Mutating a nanobody against a Herbaspirillum HEAT repeat domain-containing protein

Target sequence: MYKLYDEYLGRDFSSDYWSDEGISQAGLILSRFTDSDWSALATSCLGKPEKWGIRCAETLGDIQSYNAILVLLQLLKSVNSDIRVAVLDSIRSHLSSAAYISPHVQEITDAVAQIRESRGVDHIVNLVLTSIEKQMVRLQMG

Starting nanobody sequence: DVQLQESGGGLVQAGGSLRLSCAASGSISKHVLFGWWRQAPGKEREFVARIFGQGYVFLADSVKGRFTISIDSAENTLALQMNRLKPEDTAVYYCFAGGRDVYWGQGTQVTVSS

Predicted structure:
């Protein structure tokens, strides 16, 4: 299943098709991942192009598995700040999974701080970062 | 279902070494994240080291160059070699495994005397 997902994310989609159908279809592929497929994704995701990395992060936001968190954490190591922002946006969808997120609060908090420090933060990115910071405080208290 | 059990904690003088082990009971996939977190008295649990597969190692900045994480997949054991220990390394050390779900060990005390 990993090779199918990898190839699918690399296709030449319009933005409308990706938003309307592409994410959902990629999610269906992910729903059939074995542990071996998740391992292959986690070990290969940093070597992929920017658009692929953003798509990967976007498809992981709704996957109810710690495996999705693992891949998001790997992508969070990207040198590409647009990938890191997409990762943080998808992590917001996982913040209700306290058992999965709480081991990683410091790493996520550090990534938020790095983005605020390293570039001018537009309004939408700032809203994402602020939302994460507020919820990280709640996870640390609970 | 997975159970994790730590061993190898104890009292050591500053500058000394300890080796922690974590045994996984039950069936555990080799395709999981393993790691060590620690919690000092009055502080939040903090990340120490994690490994995924056979080669994707991440260490906290505070332990880089001093700690080494390894996995023996044949024995389903995770190890943390801790060298040049400092009093600030004093904590309960917890083993963690994450795959489809997450599992924590019970913790082992490490105390570093000055």
């Amino acid at each position: 299943m990993y090779k199918l997902y990898d190839e699918y994310l690399g296709r030449d989609f319009s933005s409308d098709y990706w938003s309307d159908e592409g994410i959902s279809q990629a999610g269906l592929i992910l729903s059939r991942f074995t542990d071996s497929d998740w391992s292959a994704l986690a070990t290969s995701c940093l070597g992929k192009p920017e658009k692929w990395g953003i798509r990967c992060a976007e498809t992981l936001g709704d996957i109810q598995s710690y495996n999705a968190i693992l891949v998001l954490l790997q992508l969070l190591k990207s040198v590409n700040s647009d990938i890191r922002v997409a990762v943080l946006d998808s992590i917001r969808s996982h913040l209700s999974s306290a058992a999965y997120i709480s081991p990683h609060v410091q790493e996520i908090t550090d990534a938020v701080a790095q983005i605020r420090e390293s570039r001018g933060v537009d309004h939408i990115v700032n809203l994402v970062l602020t939302s994460i910071e507020k919820q990280m405080v709640r996870l640390q208290m609970g | 279902d997975v159970q994790l059990q730590e061993s190898g904690g104890g009292l050591v003088q500053a500058g000394g070494s300890l080796r922690l082990s974590c045994a996984a009971s039950g069936s555990i996939s080799k395709h999981v994240l393993f790691g060590w977190w620690r919690q000092a008295p009055g502080k939040e649990r903090e990340f120490v080291a994690r490994i995924f597969g056979q080669g994707y190692v991440f260490l906290a900045d505070s332990v880089k160059g001093r700690f080494t994480i390894s996995i023996d997949s044949a024995e389903n054991t995770l190890a943390l070699q801790m060298n040049r220990l400092k009093p600030e390394d004093t904590a309960v050390y917890y083993c963690f495994a994450g795959g489809r779900d997450v599992y924590w060990g019970q913790g082992t005390q490490v105390t570093v005397s000055s």

The site was a mostly helical surface, with target Ala42, Tyr66, Leu70, Tyr100 and Pro103 offering packing partners, and Asp35, Lys77 and Glu107 supplying charges. Numbering is sequential along each chain, with no antibody scheme. All structures and effects on binding here were predicted by computer, and none was measured in a lab. Each variant was made from the template, meaning the best design at that point.

1. Methionine in place of Leu33, leucine in place of Phe58 and proline in place of Val102 probably improved binding, according to the prediction. Positions 33 and 58 kept their respective target partners, Leu70 and Lys77. Pro102 still lay against target Tyr66 and Tyr100 but gave up Ala99, and binder His31 stopped packing against target Ser39. The contacts did not explain the gain, although proline may have stiffened CDR3. This variant became the template.

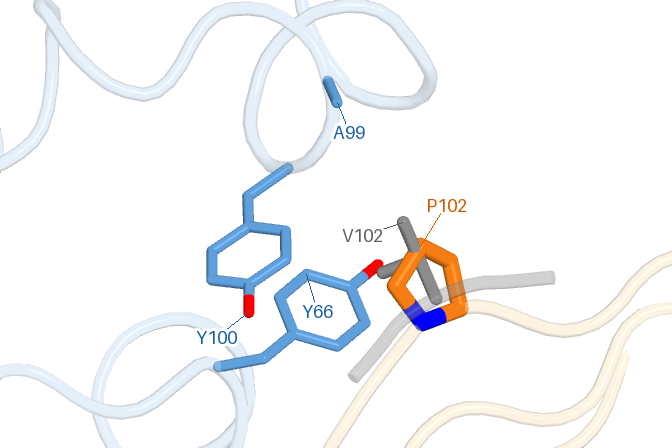
Proline in place of Val102 beside target Tyr66, Ala99 and Tyr100, with the old side chain gray, the new one orange and target residues blue. Here and below, any dashes link polar atoms that lie close in one sampled model; some don't hold up in repeat predictions, and the text doesn't count them.

2. Given threonine in place of Met33 and lysine in place of Arg100, the binder was predicted to bind far worse. Met33 had rested on target Leu70, and Arg100 had formed a salt bridge with target Asp35. The variant could not be placed reliably, so its contacts were unknown. Threonine has less reach than methionine, and lysine lacks arginine's forked hydrogen-bonding tip, so either might have mattered.

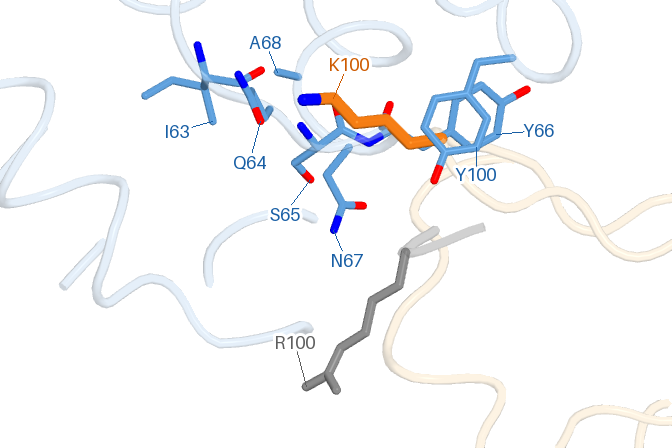
Lysine in place of Arg100, overlaid on the template's pose near target Tyr66, Asn67 and Tyr100.

3. With arginine in place of Phe52 and glutamate in place of Pro102, predicted affinity fell sharply. Phe52 had covered target Ala42, Leu70 and Gln74, while Pro102 had met target Tyr66 and Tyr100. No dependable complex emerged. Both mutations put charges where nonpolar side chains had packed, and shedding water from those charges may have been costly.

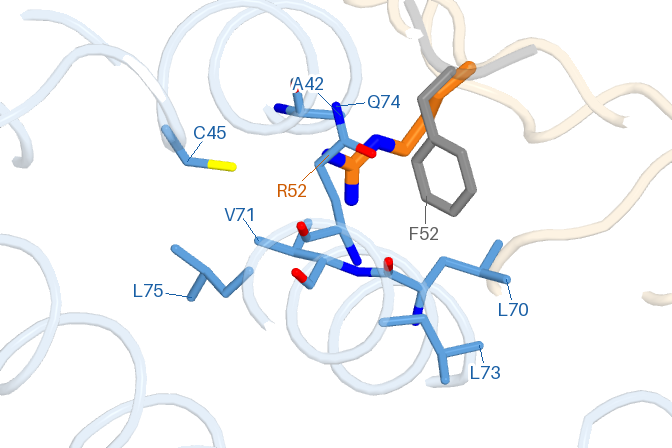
Arginine in place of Phe52, overlaid on the template's pose near target Ala42, Leu70 and Gln74.

4. Phenylalanine in place of Met33 and histidine in place of Tyr56 probably impaired binding severely, as modelled. In the template, Met33 had touched target Leu70, and Tyr56 had spanned target Thr43, Leu46 and Gln74. The variant's position was uncertain. A rigid ring at 33 may have fitted poorly, or the more polar histidine may have packed less well.

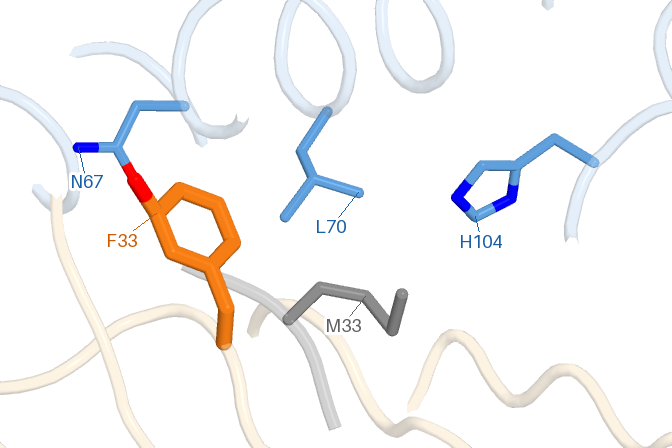
Phenylalanine in place of Met33, with target Asn67, Leu70 and His104.

5. Once given leucine in place of Phe52, isoleucine in place of Tyr56 and aspartate in place of Arg100, the binder was expected to bind much more weakly. Leu52 kept only target Gln74, and Ile56 kept target Thr43 and Gln74 but not Leu46. Asp100 hydrogen-bonded to target Tyr66, Asn67 and Tyr100, partly through backbone atoms, but the salt bridge was gone. Reversing the charge near target Asp35 was a plausible cause, alongside the thinner CDR2 packing.

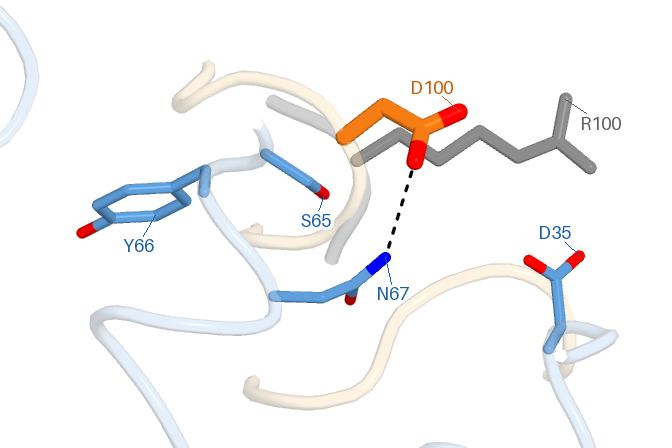
Aspartate in place of Arg100, with target Asp35, Tyr66 and Asn67.

6. With leucine in place of both Ser29 and Tyr56, and histidine in place of Arg100, computed affinity dropped steeply. Ser29 had only grazed target Ser39, whereas Tyr56 had packed broadly and Arg100 had paired with target Asp35. There was no trustworthy complex to inspect, but a mostly neutral histidine would be a poor partner in that salt bridge.

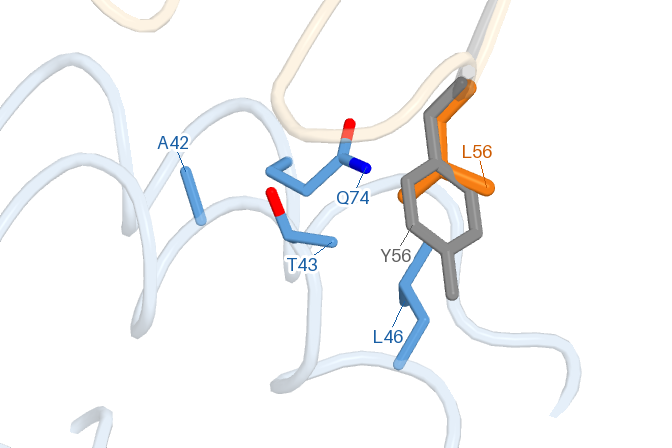
Leucine in place of Tyr56, overlaid on the template's pose near target Thr43, Leu46 and Gln74.

7. Leucine in place of Val32 and alanine in place of Gly53 probably strengthened binding, going by the model. In CDR1, Val32 had touched target Trp38 and Leu70, and the longer leucine added Ser39, Ala42 and Asn67. Gly53 had brushed target Thr43, while Ala53 made no consistent contact. Binder Gln54 took over the packing against that threonine from Tyr56. Better filling by Leu32 seemed the likely reason, though it was not tested alone. Both mutations were carried forward.

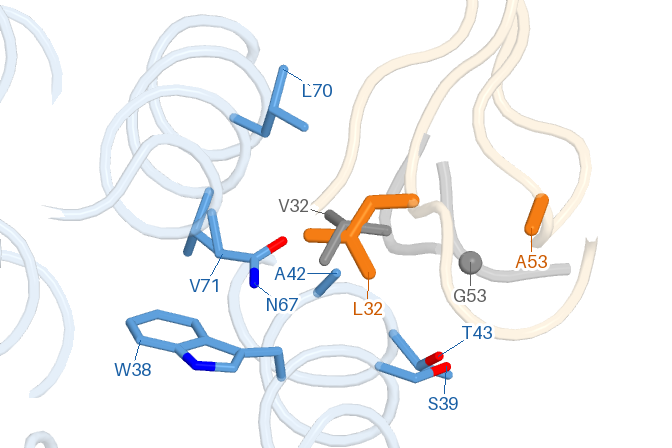
Leucine in place of Val32 and alanine in place of Gly53, with target Trp38, Ser39, Ala42, Thr43, Asn67 and Leu70.

8. Given arginine in place of Gln54, aspartate in place of Tyr56 and glycine in place of Asp101, the nanobody was predicted to bind far less well. Gln54 and Asp101 had hydrogen-bonded to target Thr43 and Tyr100 respectively, and Tyr56 had leaned on target Gln74. The new arrangement was unresolved. Added charges in CDR2 or a floppier CDR3 could have been responsible.

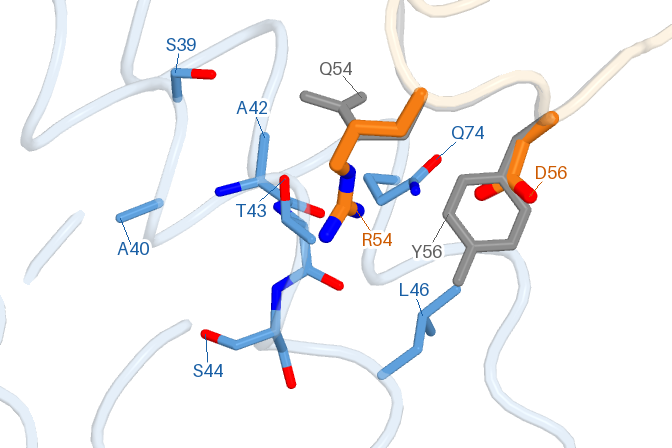
Aspartate in place of Tyr56 and arginine in place of Gln54, overlaid on the template's pose near target Thr43, Leu46 and Gln74.

9. With glutamate in place of both Gln54 and Leu58, and lysine in place of Arg100, modelled affinity fell a long way. The old residues had engaged target Thr43, the Lys77 and Glu107 pair, and Asp35, respectively. No reliable placement was found. Glu58 might have attracted target Lys77, but it also risked repelling Glu107 and sacrificed nonpolar packing.

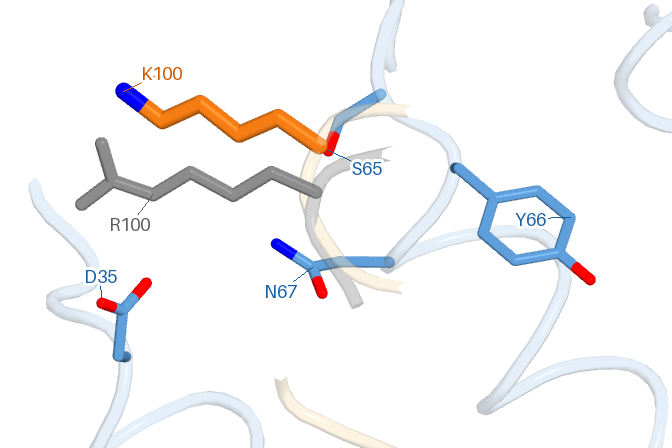
Lysine in place of Arg100, with target Asp35, Tyr66 and Asn67.

10. Phenylalanine in place of Leu32 and lysine in place of Leu58 probably weakened binding greatly, by the prediction. Leu32 had nestled among target Trp38, Ala42, Leu70 and their neighbours, and Leu58 against target Lys77 and Glu107. The model settled on no convincing complex. The ring may have been too bulky, and Lys58 may have been repelled by target Lys77.

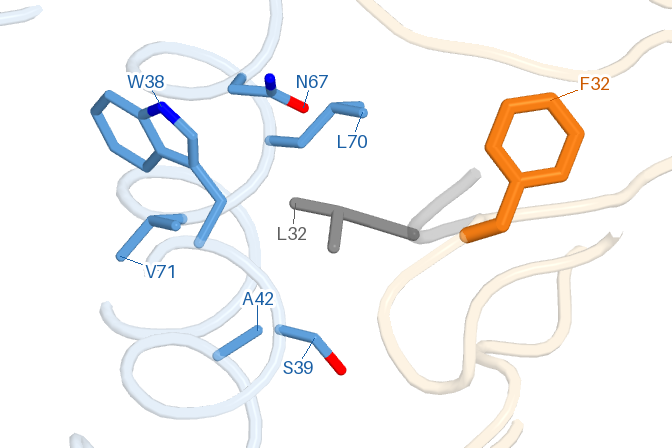
Phenylalanine in place of Leu32, overlaid on the template's pose near target Trp38, Ala42 and Leu70.

11. When given serine in place of Lys30 and lysine in place of Asp101, the binder was expected to bind better. Ser30 stayed against target Asp35. Position 101 exchanged a hydrogen bond to target Tyr100 for packing against it, and binder Met33 gained target His104. Lysine's long hydrocarbon stem may have suited the tyrosine ring, but the two mutations were not separated. Both entered the template.

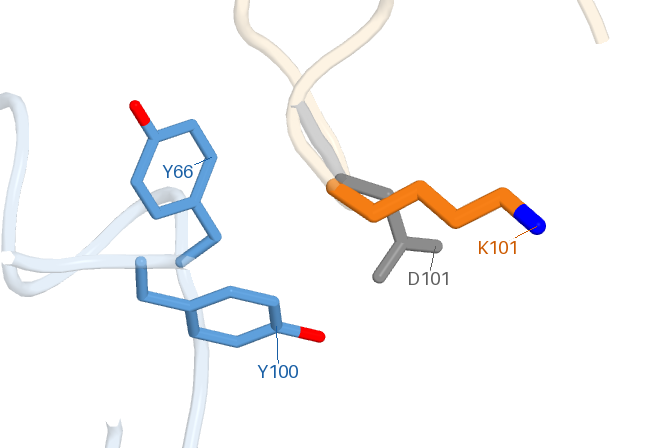
Lysine in place of Asp101, with target Tyr66 and Tyr100.

12. With leucine in place of Phe34 and glutamate in place of Gly55, predicted affinity fell. Neither old residue had a consistent target contact, nor did Leu34, and Glu55 only skimmed target Thr43. The losses came elsewhere: binder Ser30 and Arg100 lost their packing and salt bridge, respectively, with target Asp35, and binder Tyr56 left target Leu46. Position 34 may have supported the loops from within, making the effect indirect.

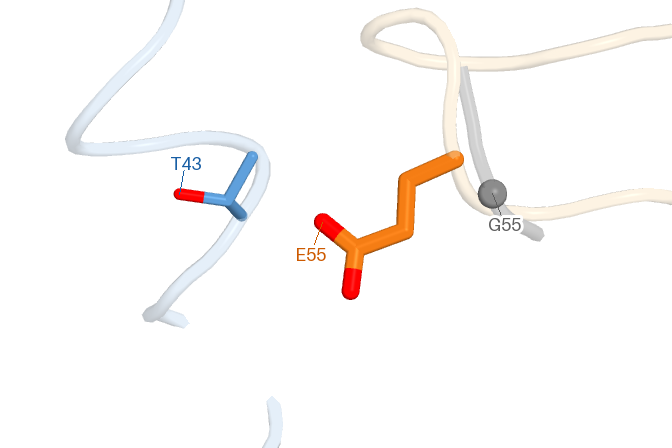
Glutamate in place of Gly55, with target Thr43.

13. Glutamate in place of Gly55, isoleucine in place of Tyr56 and glutamine in place of Arg100 probably hurt binding badly, as computed. Glu55 again made only glancing contact. Ile56 packed against target Thr43 and Gln74, without tyrosine's hydrogen bond to the Thr43 backbone or its reach to Leu46. Neutral Gln100 lost the salt bridge and merely brushed target Tyr66 and Tyr100. Binder Ala53 gained target Ser39, but binder Ser30, Met33 and Trp37 each lost packing, suggesting a wider loosening.

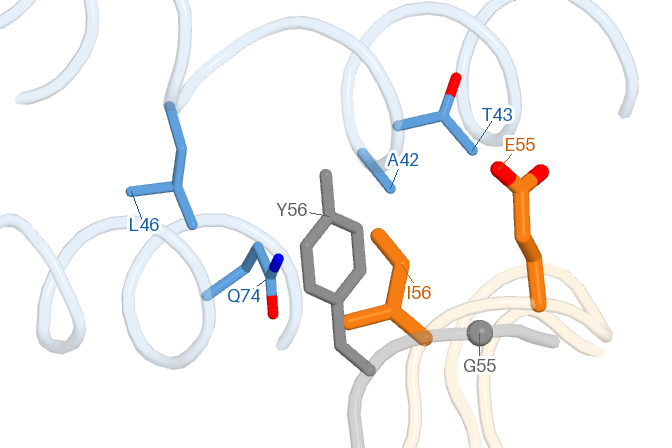
Isoleucine in place of Tyr56 and glutamate in place of Gly55, with target Thr43, Leu46 and Gln74.

14. Given leucine in place of Phe52, glutamate in place of Gly55 and isoleucine in place of Tyr56, the binder was predicted to bind better. Leu52 kept target Ala42 and Gln74 but released Leu70 and Val71. Glu55 now packed against target Thr43, as did Ile56, which also kept target Gln74. Binder Ala53 gained target Ser39, while binder Ser30, Leu32 and Met33 lost target Asp35, Ala42 and His104 respectively. Variants 5 and 13 each shared two of these mutations but also replaced Arg100, suggesting that the arginine mattered or that the three CDR2 changes worked as a set. All three were kept.

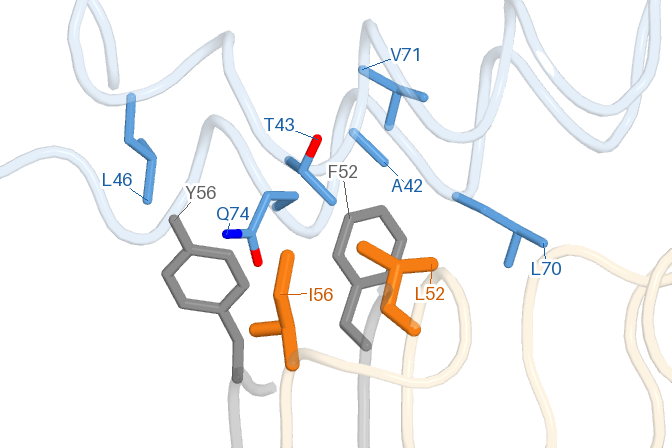
Leucine in place of Phe52 and isoleucine in place of Tyr56, with target Ala42, Thr43, Leu70 and Gln74.

15. With asparagine in place of Ser30, phenylalanine in place of Leu52 and glutamine in place of Gly98, computed affinity dropped heavily. Ser30 had lightly touched target Asp35, Leu52 had rested on target Ala42 and Gln74, and Gly98 had grazed target Tyr66 and Leu70. The new contacts could not be established. Earlier templates had accommodated Phe52, so crowding at 98 was a reasonable suspect, though the ring might no longer have suited the altered CDR2.

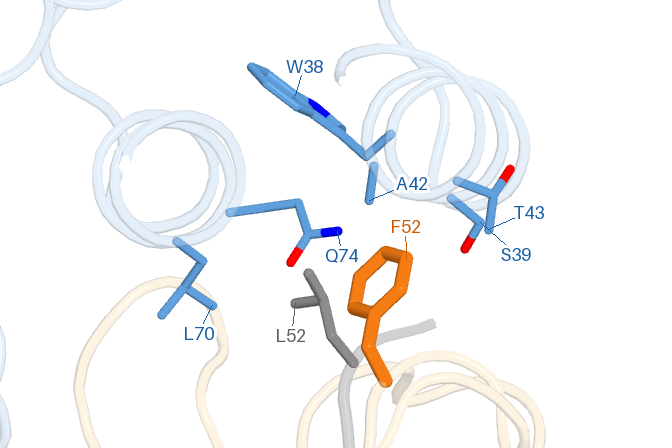
Phenylalanine in place of Leu52, overlaid on the template's pose near target Ala42, Leu70 and Gln74.

The best design overall was variant 14, which had a confidently modelled interface and was predicted to bind far better than the starting nanobody.

Its sequence: DVQLQESGGGLVQAGGSLRLSCAASGSISSHLMFGWWRQAPGKEREFVARILAQEIVLLADSVKGRFTISIDSAENTLALQMNRLKPEDTAVYYCFAGGRKPYWGQGTQVTVSS

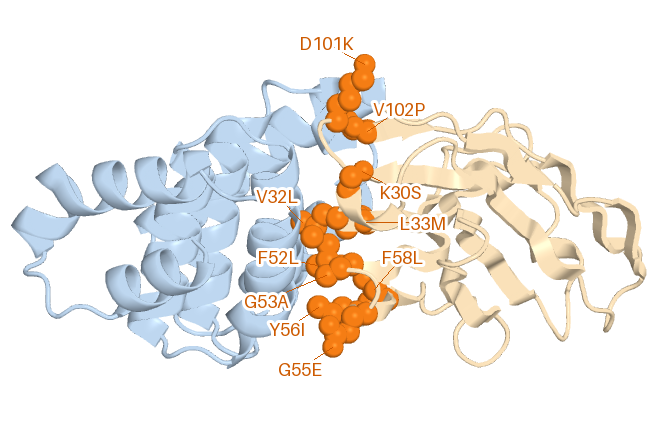
The whole final complex, with the target pale blue, the binder pale orange and side chains that differ from the start as orange spheres.

The predictions favored medium-sized nonpolar side chains across this site: Leu32 and Met33 around target Leu70, Leu52 and Ile56 against target Gln74 (together with Glu55 at target Thr43), and Leu58 on target Lys77. In CDR3 they favored Lys101 and Pro102 packing against target Tyr100. Binder Trp37, Phe96 and Trp104 surrounded target Pro103, and binder Arg50 paired with target Glu107, although none of these was varied.

The predictions also favored keeping binder Arg100, since every variant replacing it fared far worse. However, it was never changed alone, and its salt bridge was not among the final model's consistent contacts. They disfavored variants with phenylalanine at 32 or 33, a charge at 52, 56, 58 or 102, leucine at 34 or glutamine at 98. Because the mutations always came in groups, these preferences apply most securely to the combinations tried.